# Minibinder variants against a Campylobacteraceae cyclic nucleotide-binding domain-containing protein

The starting design is a 91-residue helical minibinder that lays its second helix across strands and loops of the target, a cyclic nucleotide-binding domain-containing protein from Campylobacteraceae.

Target sequence, possibly one domain of the protein: MENQKSEQCLYLDEFKNIVNLEAKIIELISCDLNDNIIYMQFKNLKVMKREASISGYYCYFEDRKDMQKTINSGFVGNVNLISNNESIGGAMILIEGGILKMIECYFWDESNFFVELLKTNQIKT

Starting binder: HVKLTPEEFLEAIKILEDGKAWLEAQLEKYKNTNAKVRKRLYKAHAQVNSQLMRAQWYYEKGDLEQMINLSQTLVDLIAEIEAVKKFVAEN

Predicted starting complex, target first:
């Protein structure tokens, strides 16, 4: 769903570890929505698990209710994932009850980046 | 712009669940061969899997507004699965 034509580009070649990648995704989405609460939540939430499908990876956060809540809700964000100057995927987040619940990265191109990301971070399907 | 009822939205989910399973079976079949077919299958899987997750979430939450907003996307993906089946059969 394209709803704002707000394309934020993330250049995958610059990232060494998954936490830095996730932080940049959250930074871009928070900036696009003008909502620093999302970023503050990210900094204070524990990751409960990361898992993958054939074409995507998901970072799930702890279920925590004692944080300042954002007015944003549902699946939000539209970060364009770039590798070798090509768009190979997208990223977005899930917000429920005003709290960040999940980051999704999905890849429509079967790239070495995704394969290496899973391997280096021991993410299981 | 299509607006599915909750019952139609659930049926679209079930069709897409079957489509996802078909795509995964095809990706296994073509894991070592026919890069053109595999590339089309992989792209379709990414679209279907991501949107199916959203659809399942909104249906489980009973979020009627977001179900309506996603309706056209689900219909388009059902059509895309049929197009991919034709592409695979022809290549």

All structures and binding outcomes here are predicted, not measured.

At one end of helix 2, binder Y42 sits between the target loops carrying I54 and W108, and binder R38 pairs with target E110. In the middle, binder H45, N49 and S50 hydrogen-bond to target S55, Y58 and E104, respectively. Farther along, binder M53, R54, W57 and Y58 gather around target F75, and binder K61 pairs with target E96. Helix 1 adds E24 and L27, both against target I54.

Each variant is built on the running best, initially this design. All edited residues lie in binder helix 2.

## R54->Q

With R54->Q, binding to the target rises, per model. The arginine lies against target F75 and M92, while the glutamine here touches only F75. A neutral side chain may suit this hydrophobic patch better than a long, charged one. The edit is carried forward.

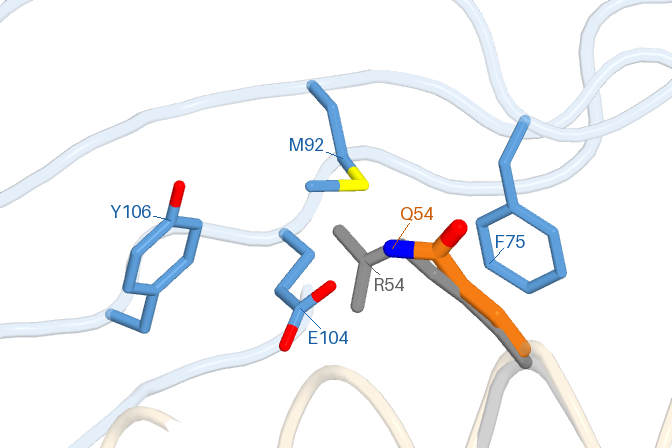
R54->Q, with the old side chain in gray, the new one in orange, and target F75, M92, E104 and Y106 in blue. The close-ups each come from a single predicted structure, whose polar contacts are dashed; only those that persist from model to model count as bonds in the text.

## Q54->M

The binder with Q54->M is predicted to roughly match the running best. Methionine keeps the contact with target F75 and also reaches M92. Extra hydrophobic contact here apparently brings little by itself, and Q54 stays.

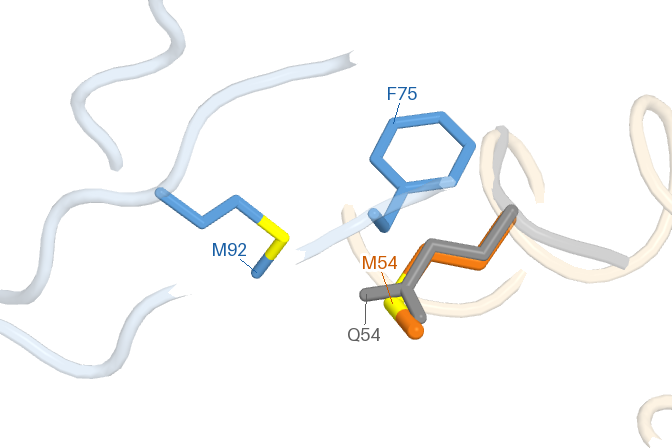
Q54->M beside target F75 and M92.

## N49->S + S50->G

The N49->S + S50->G variant is predicted to bind less strongly. Binder N49 hydrogen-bonds to target S53 and Y58, whereas the shorter serine only grazes target S55. Glycine at 50 gives up the hydrogen bond to target E104 and the contact with Y106, and may also loosen the helix. Either edit could account for the loss, and neither is kept.

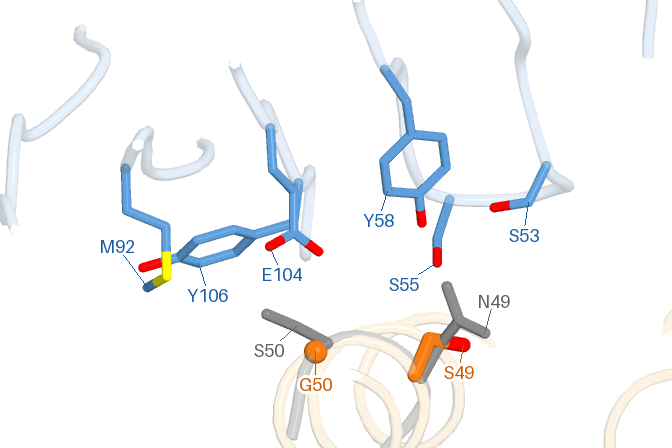
N49->S + S50->G with target S53, S55, Y58, E104 and Y106.

## Y42->F + S50->T

Modelled binding rises with Y42->F + S50->T. Phenylalanine loses the tyrosine's hydrogen bond to the backbone of target I54, but keeps the same neighbours and adds target F107 and F114. Threonine stays against target Y106 without the serine's hydrogen bond to E104, and binder N49 loses its bond to target S53. Better aromatic packing may outweigh these polar losses, though this pair alone cannot assign the credit. Both edits are carried forward.

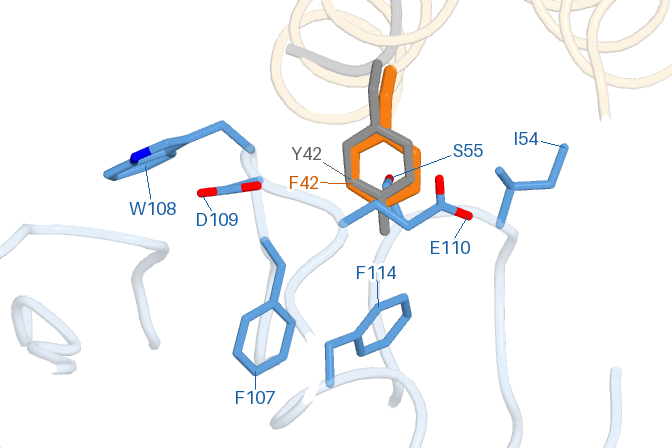
Y42->F among target I54, S55, F107, W108 and F114.

## H45->N + Q54->N

The binder with H45->N + Q54->N is predicted to underperform the running best by a wide margin. Binder H45 rests against target I54 and hydrogen-bonds to S55, and asparagine scarcely reaches either. Binder Q54 touches target F75 and M92 in the current running best, while N54 keeps only F75. Binder E24 and L27 also leave target I54, and binder F42 leaves target F114, suggesting a wider disturbance at that end. The pair is dropped.

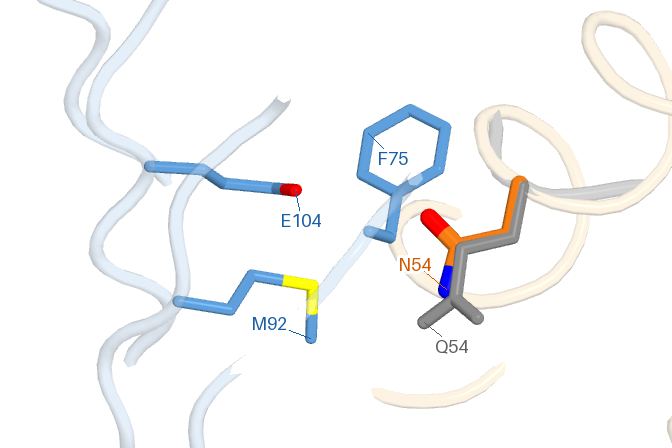
Q54->N with target F75, M92 and E104.

## K43->E + N49->K

The K43->E + N49->K variant is expected to bind much less strongly. Binder position 43 still lies against target W108, and position 49 still hydrogen-bonds to target Y58, so the contacts do not explain the drop. One possibility is that the new glutamate is unwelcome near acidic target D109 and E110. Neither edit is kept.

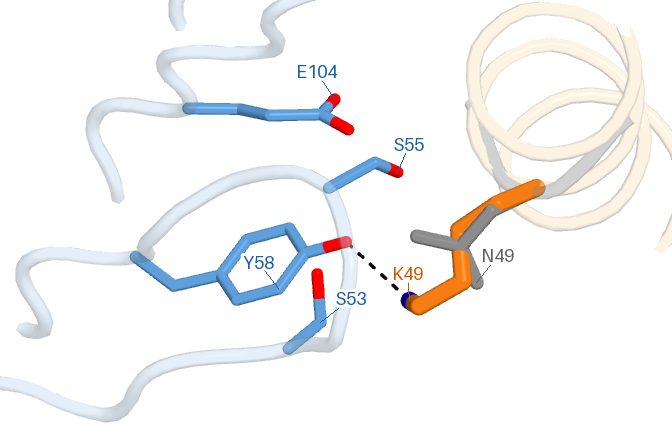
N49->K with target S53, S55, Y58 and E104.

## F42->K + W57->V

With F42->K + W57->V, binding drops sharply, per model. The binder can no longer be placed reliably, so there are no new contacts to read. The edits remove an aromatic ring from each end of the interface: one between the target's I54 and W108 loops, the other over target F75, L94 and E96. A charged lysine and a small valine are plausibly poor substitutes, but their effects cannot be separated. The running best stands.

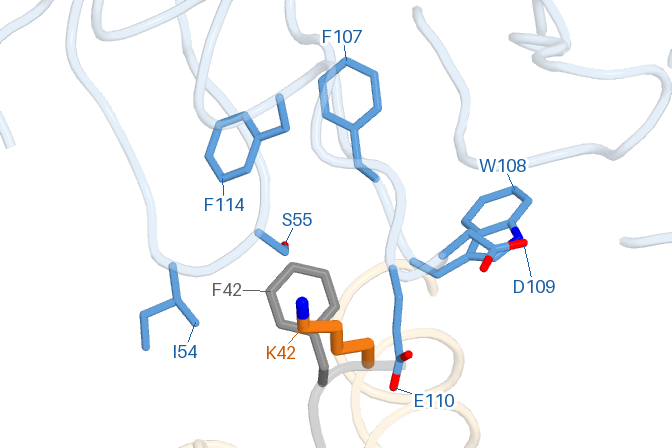
F42->K with target I54, W108, D109, E110 and F114.

## R38->Y + Q54->A

The binder with R38->Y + Q54->A is predicted to outbind the running best. Tyrosine replaces the arginine's salt bridge to target E110 with a hydrogen bond and close packing. New salt bridges appear nearby, from binder K31 to target E110 and from binder K39 to target D109. Alanine keeps the glutamine's contact with target F75 and lets go of M92. The gain could come from the rearranged charge pairs, the small helix-favoring alanine, or both. Both edits are carried forward.

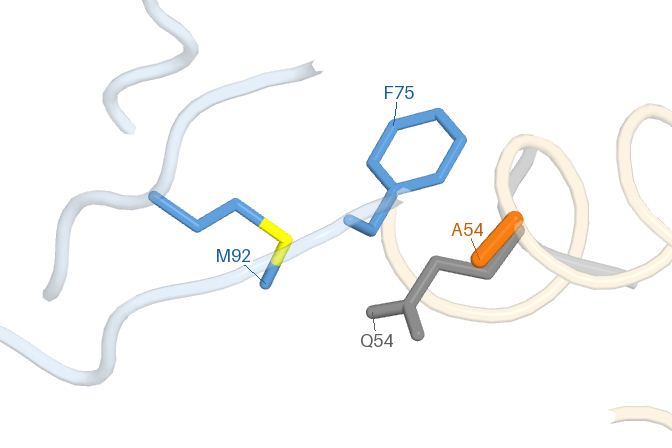
Q54->A beside target F75 and M92.

## Q47->R + A54->L

The Q47->R + A54->L variant is predicted to bind less strongly. Arginine lies against target W108 as the glutamine does. Leucine adds target M92 to the F75 contact, while neighbouring binder M53 shifts from target F75 to E104. The leucine may crowd M53, though the added charge at 47 could also matter. Neither edit is kept.

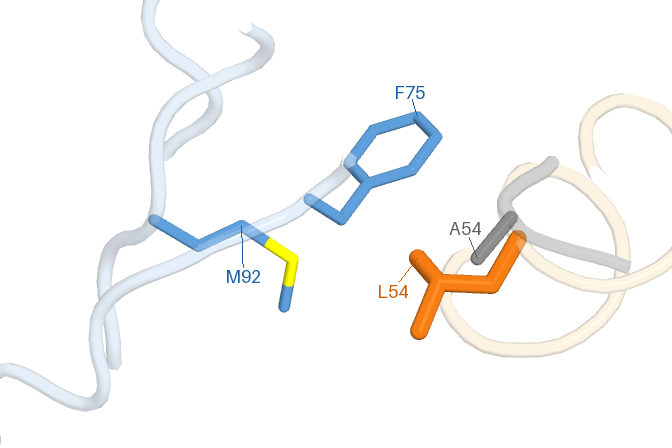
A54->L beside target F75 and M92.

## F42->Q + K43->L

Computed binding falls steeply with F42->Q + K43->L, and no dependable bound arrangement emerges. In the running best, binder F42 reaches target I54, W108 and F114, and binder K43 flanks W108. This is again a large loss with a polar, non-aromatic residue at 42, which suggests that the ring matters, although a second edit is present each time. The pair is dropped.

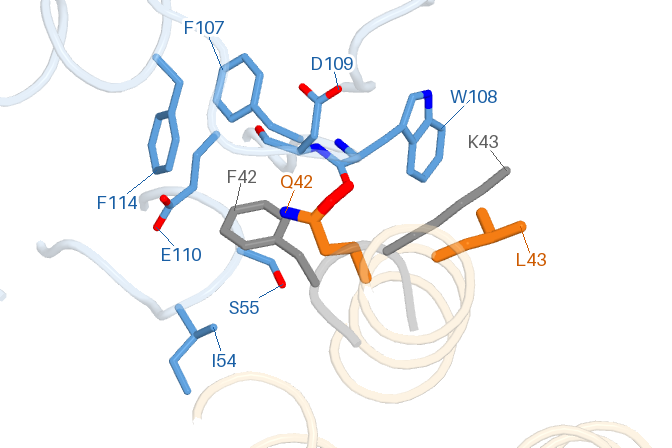
F42->Q + K43->L with target I54, W108, D109 and F114.

## F42->Y

The binder with F42->Y is predicted to underperform the running best. The hydrogen bond to the backbone of target I54 returns, and contact with target F114 disappears. This single edit isolates the hydroxyl, which seems to keep the ring from its better hydrophobic fit at a cost the hydrogen bond does not repay. F42 stays.

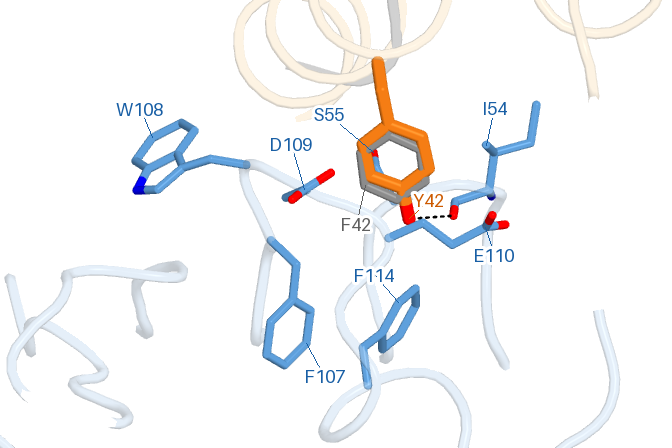
F42->Y among target I54, S55, W108 and F114.

## W57->Y

The W57->Y variant is expected to bind about as strongly as the running best. Tyrosine covers target F75, L94 and E96 as tryptophan does, missing only G74. The smaller aromatic appears sufficient for this surface but offers no gain, so W57 stays.

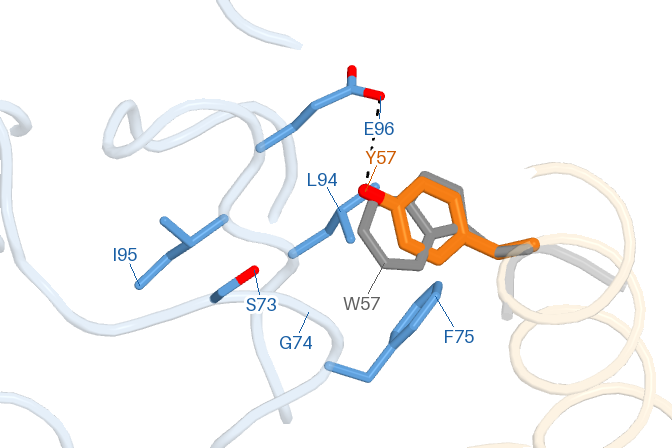
W57->Y with target G74, F75, L94 and E96.

## K43->T + A46->L

With K43->T + A46->L, binding drops a long way, per model. Threonine retains only a trace of the lysine's contact with target W108. Leucine extends beyond the alanine's contact with W108 to target S55 and Y106. Around it, binder H45 loses its hydrogen bond to target S55, binder F42 leaves target F114, and binder Q47 leaves target W108. Bulk at 46 may wedge the helix away, although the edit at 43 could share the blame. Neither is kept.

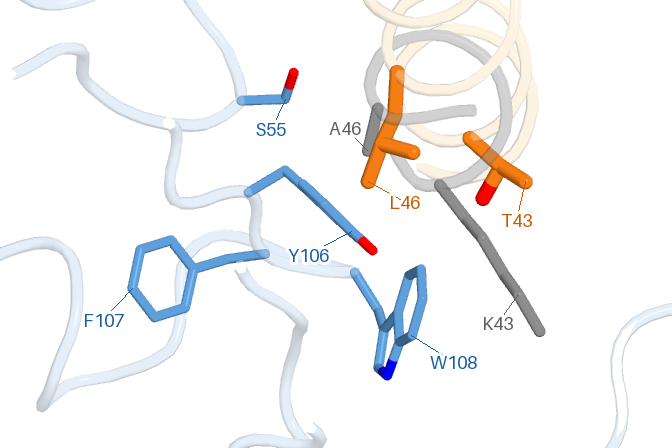
K43->T + A46->L with target S55, Y106, F107 and W108.

## K39->E + H45->F

The binder with K39->E + H45->F is expected to be about level with the running best. Glutamate loses the lysine's salt bridge to target D109 and finds no lasting partner. Phenylalanine lies against target I54 and S55 without the histidine's hydrogen bond. Both polar interactions may be dispensable, or the edits may offset each other. The running best is unchanged.

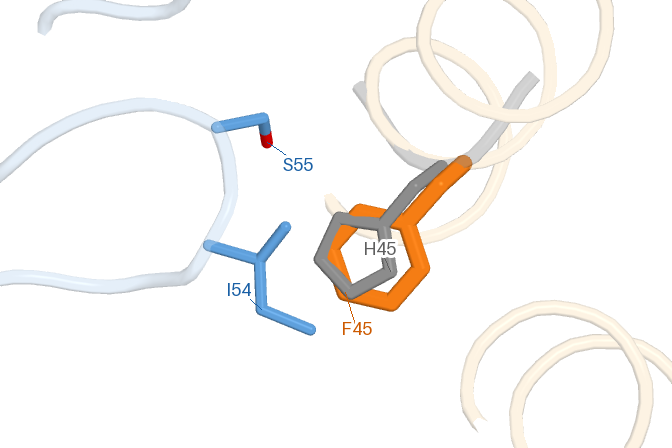
H45->F beside target I54 and S55.

## F42->Y + K61->Q

The F42->Y + K61->Q variant is predicted to bind less strongly. Tyrosine again trades target F114 for the backbone hydrogen bond to I54. Glutamine only brushes target E96, where lysine forms a salt bridge, and the bridge from binder K39 to target D109 also goes. Since F42->Y is unfavorable alone, the cost of K61->Q is unclear. Neither edit is kept.

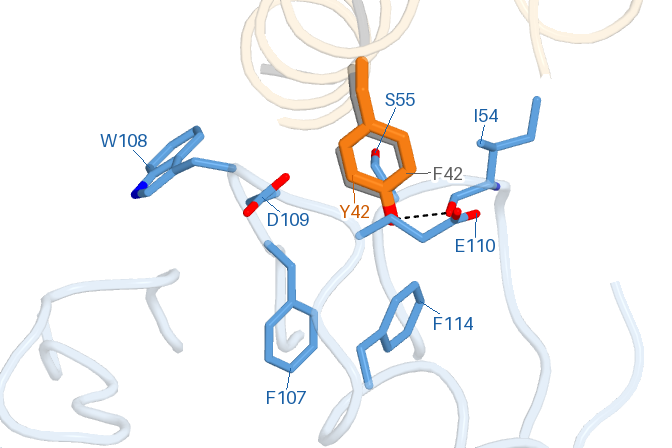
F42->Y with target I54, W108, D109 and F114.

## H45->F + T50->W

Predicted binding drops heavily with H45->F + T50->W. Phenylalanine again meets target I54 and S55 without a hydrogen bond. Threonine fits against target E104 and Y106, whereas tryptophan spreads across M92, Y106 and W108. Binder K43 comes off target W108, and binder Y58 loses its packing against target F75. Because H45->F is tolerated alongside K39->E, the bulky tryptophan is the likelier cause. The pair is dropped.

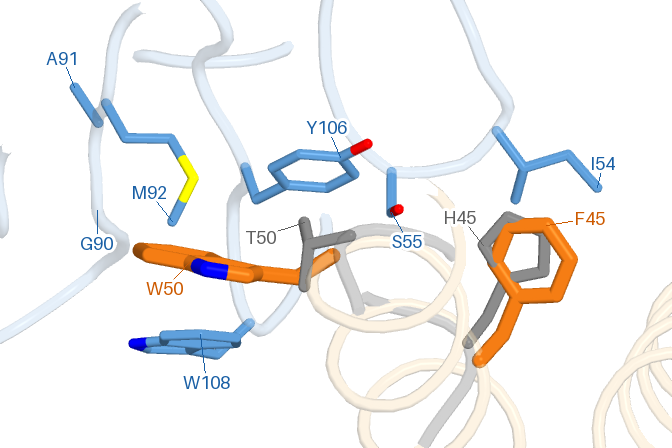
H45->F + T50->W with target I54, S55, M92, Y106 and W108.

## K61->R

The binder with K61->R roughly matches the running best in predicted binding. Arginine preserves the salt bridge to target E96, so either positive side chain seems to serve. Binder Q47 loses contact with target W108 at no evident cost. K61 stays.

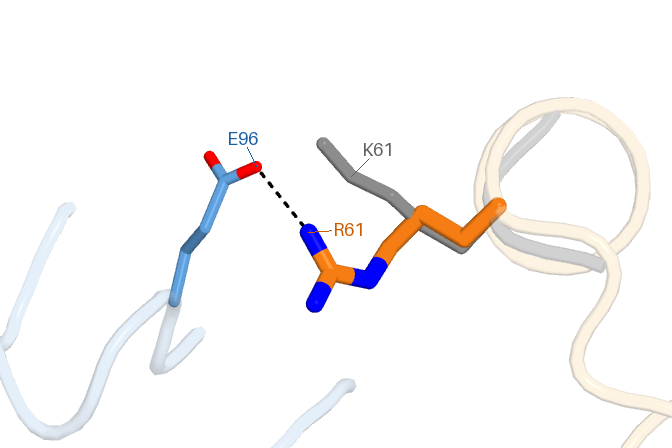
K61->R beside target E96.

## The overall best and what the target wants

The best design carries R38->Y + Y42->F + S50->T + R54->A. It ranks far above the start in predicted binding, and its interface is modelled with confidence.

Final binder: HVKLTPEEFLEAIKILEDGKAWLEAQLEKYKNTNAKVYKRLFKAHAQVNTQLMAAQWYYEKGDLEQMINLSQTLVDLIAEIEAVKKFVAEN

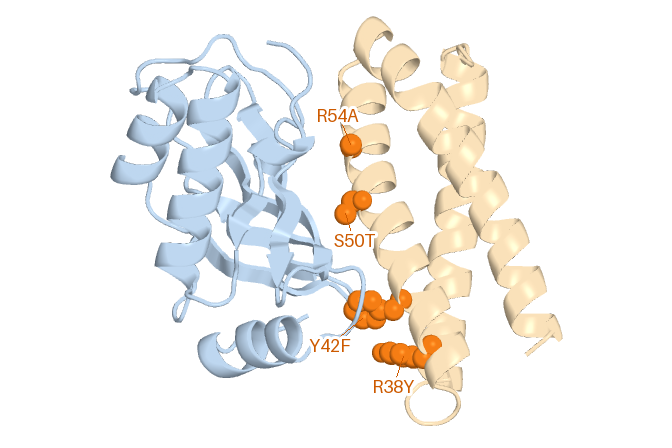
The final complex, with the target in pale blue, the binder in pale orange and side chains that differ from the start as orange spheres.

The predictions favor a helix with an aromatic anchor at each end of the interface. The clearest preference is at binder position 42, where phenylalanine fits among target I54, W108 and F114 and outranks tyrosine. At binder 57, tryptophan or tyrosine covers target F75 and L94, alongside binder M53 and Y58, which are not varied.

Between the anchors, the favored binders have a ring at 45, alanine at 46, asparagine at 49 and threonine at 50. At 54, glutamine outranks arginine, methionine is about equal to glutamine, and the best design has alanine. At the edges, the target's acidic residues find partners: binder K31 and Y38 for target E110, binder K39 (possibly dispensable) for target D109, and lysine or arginine at binder 61 for target E96.

The predictions disfavor binders with a polar, non-aromatic residue at 42, bulk at 46 or 50, shortened side chains at 45, 49 and 50, or the charge changes K43->E + N49->K. These warnings all come from paired edits, so they are firmer for the combinations tried than for any single position.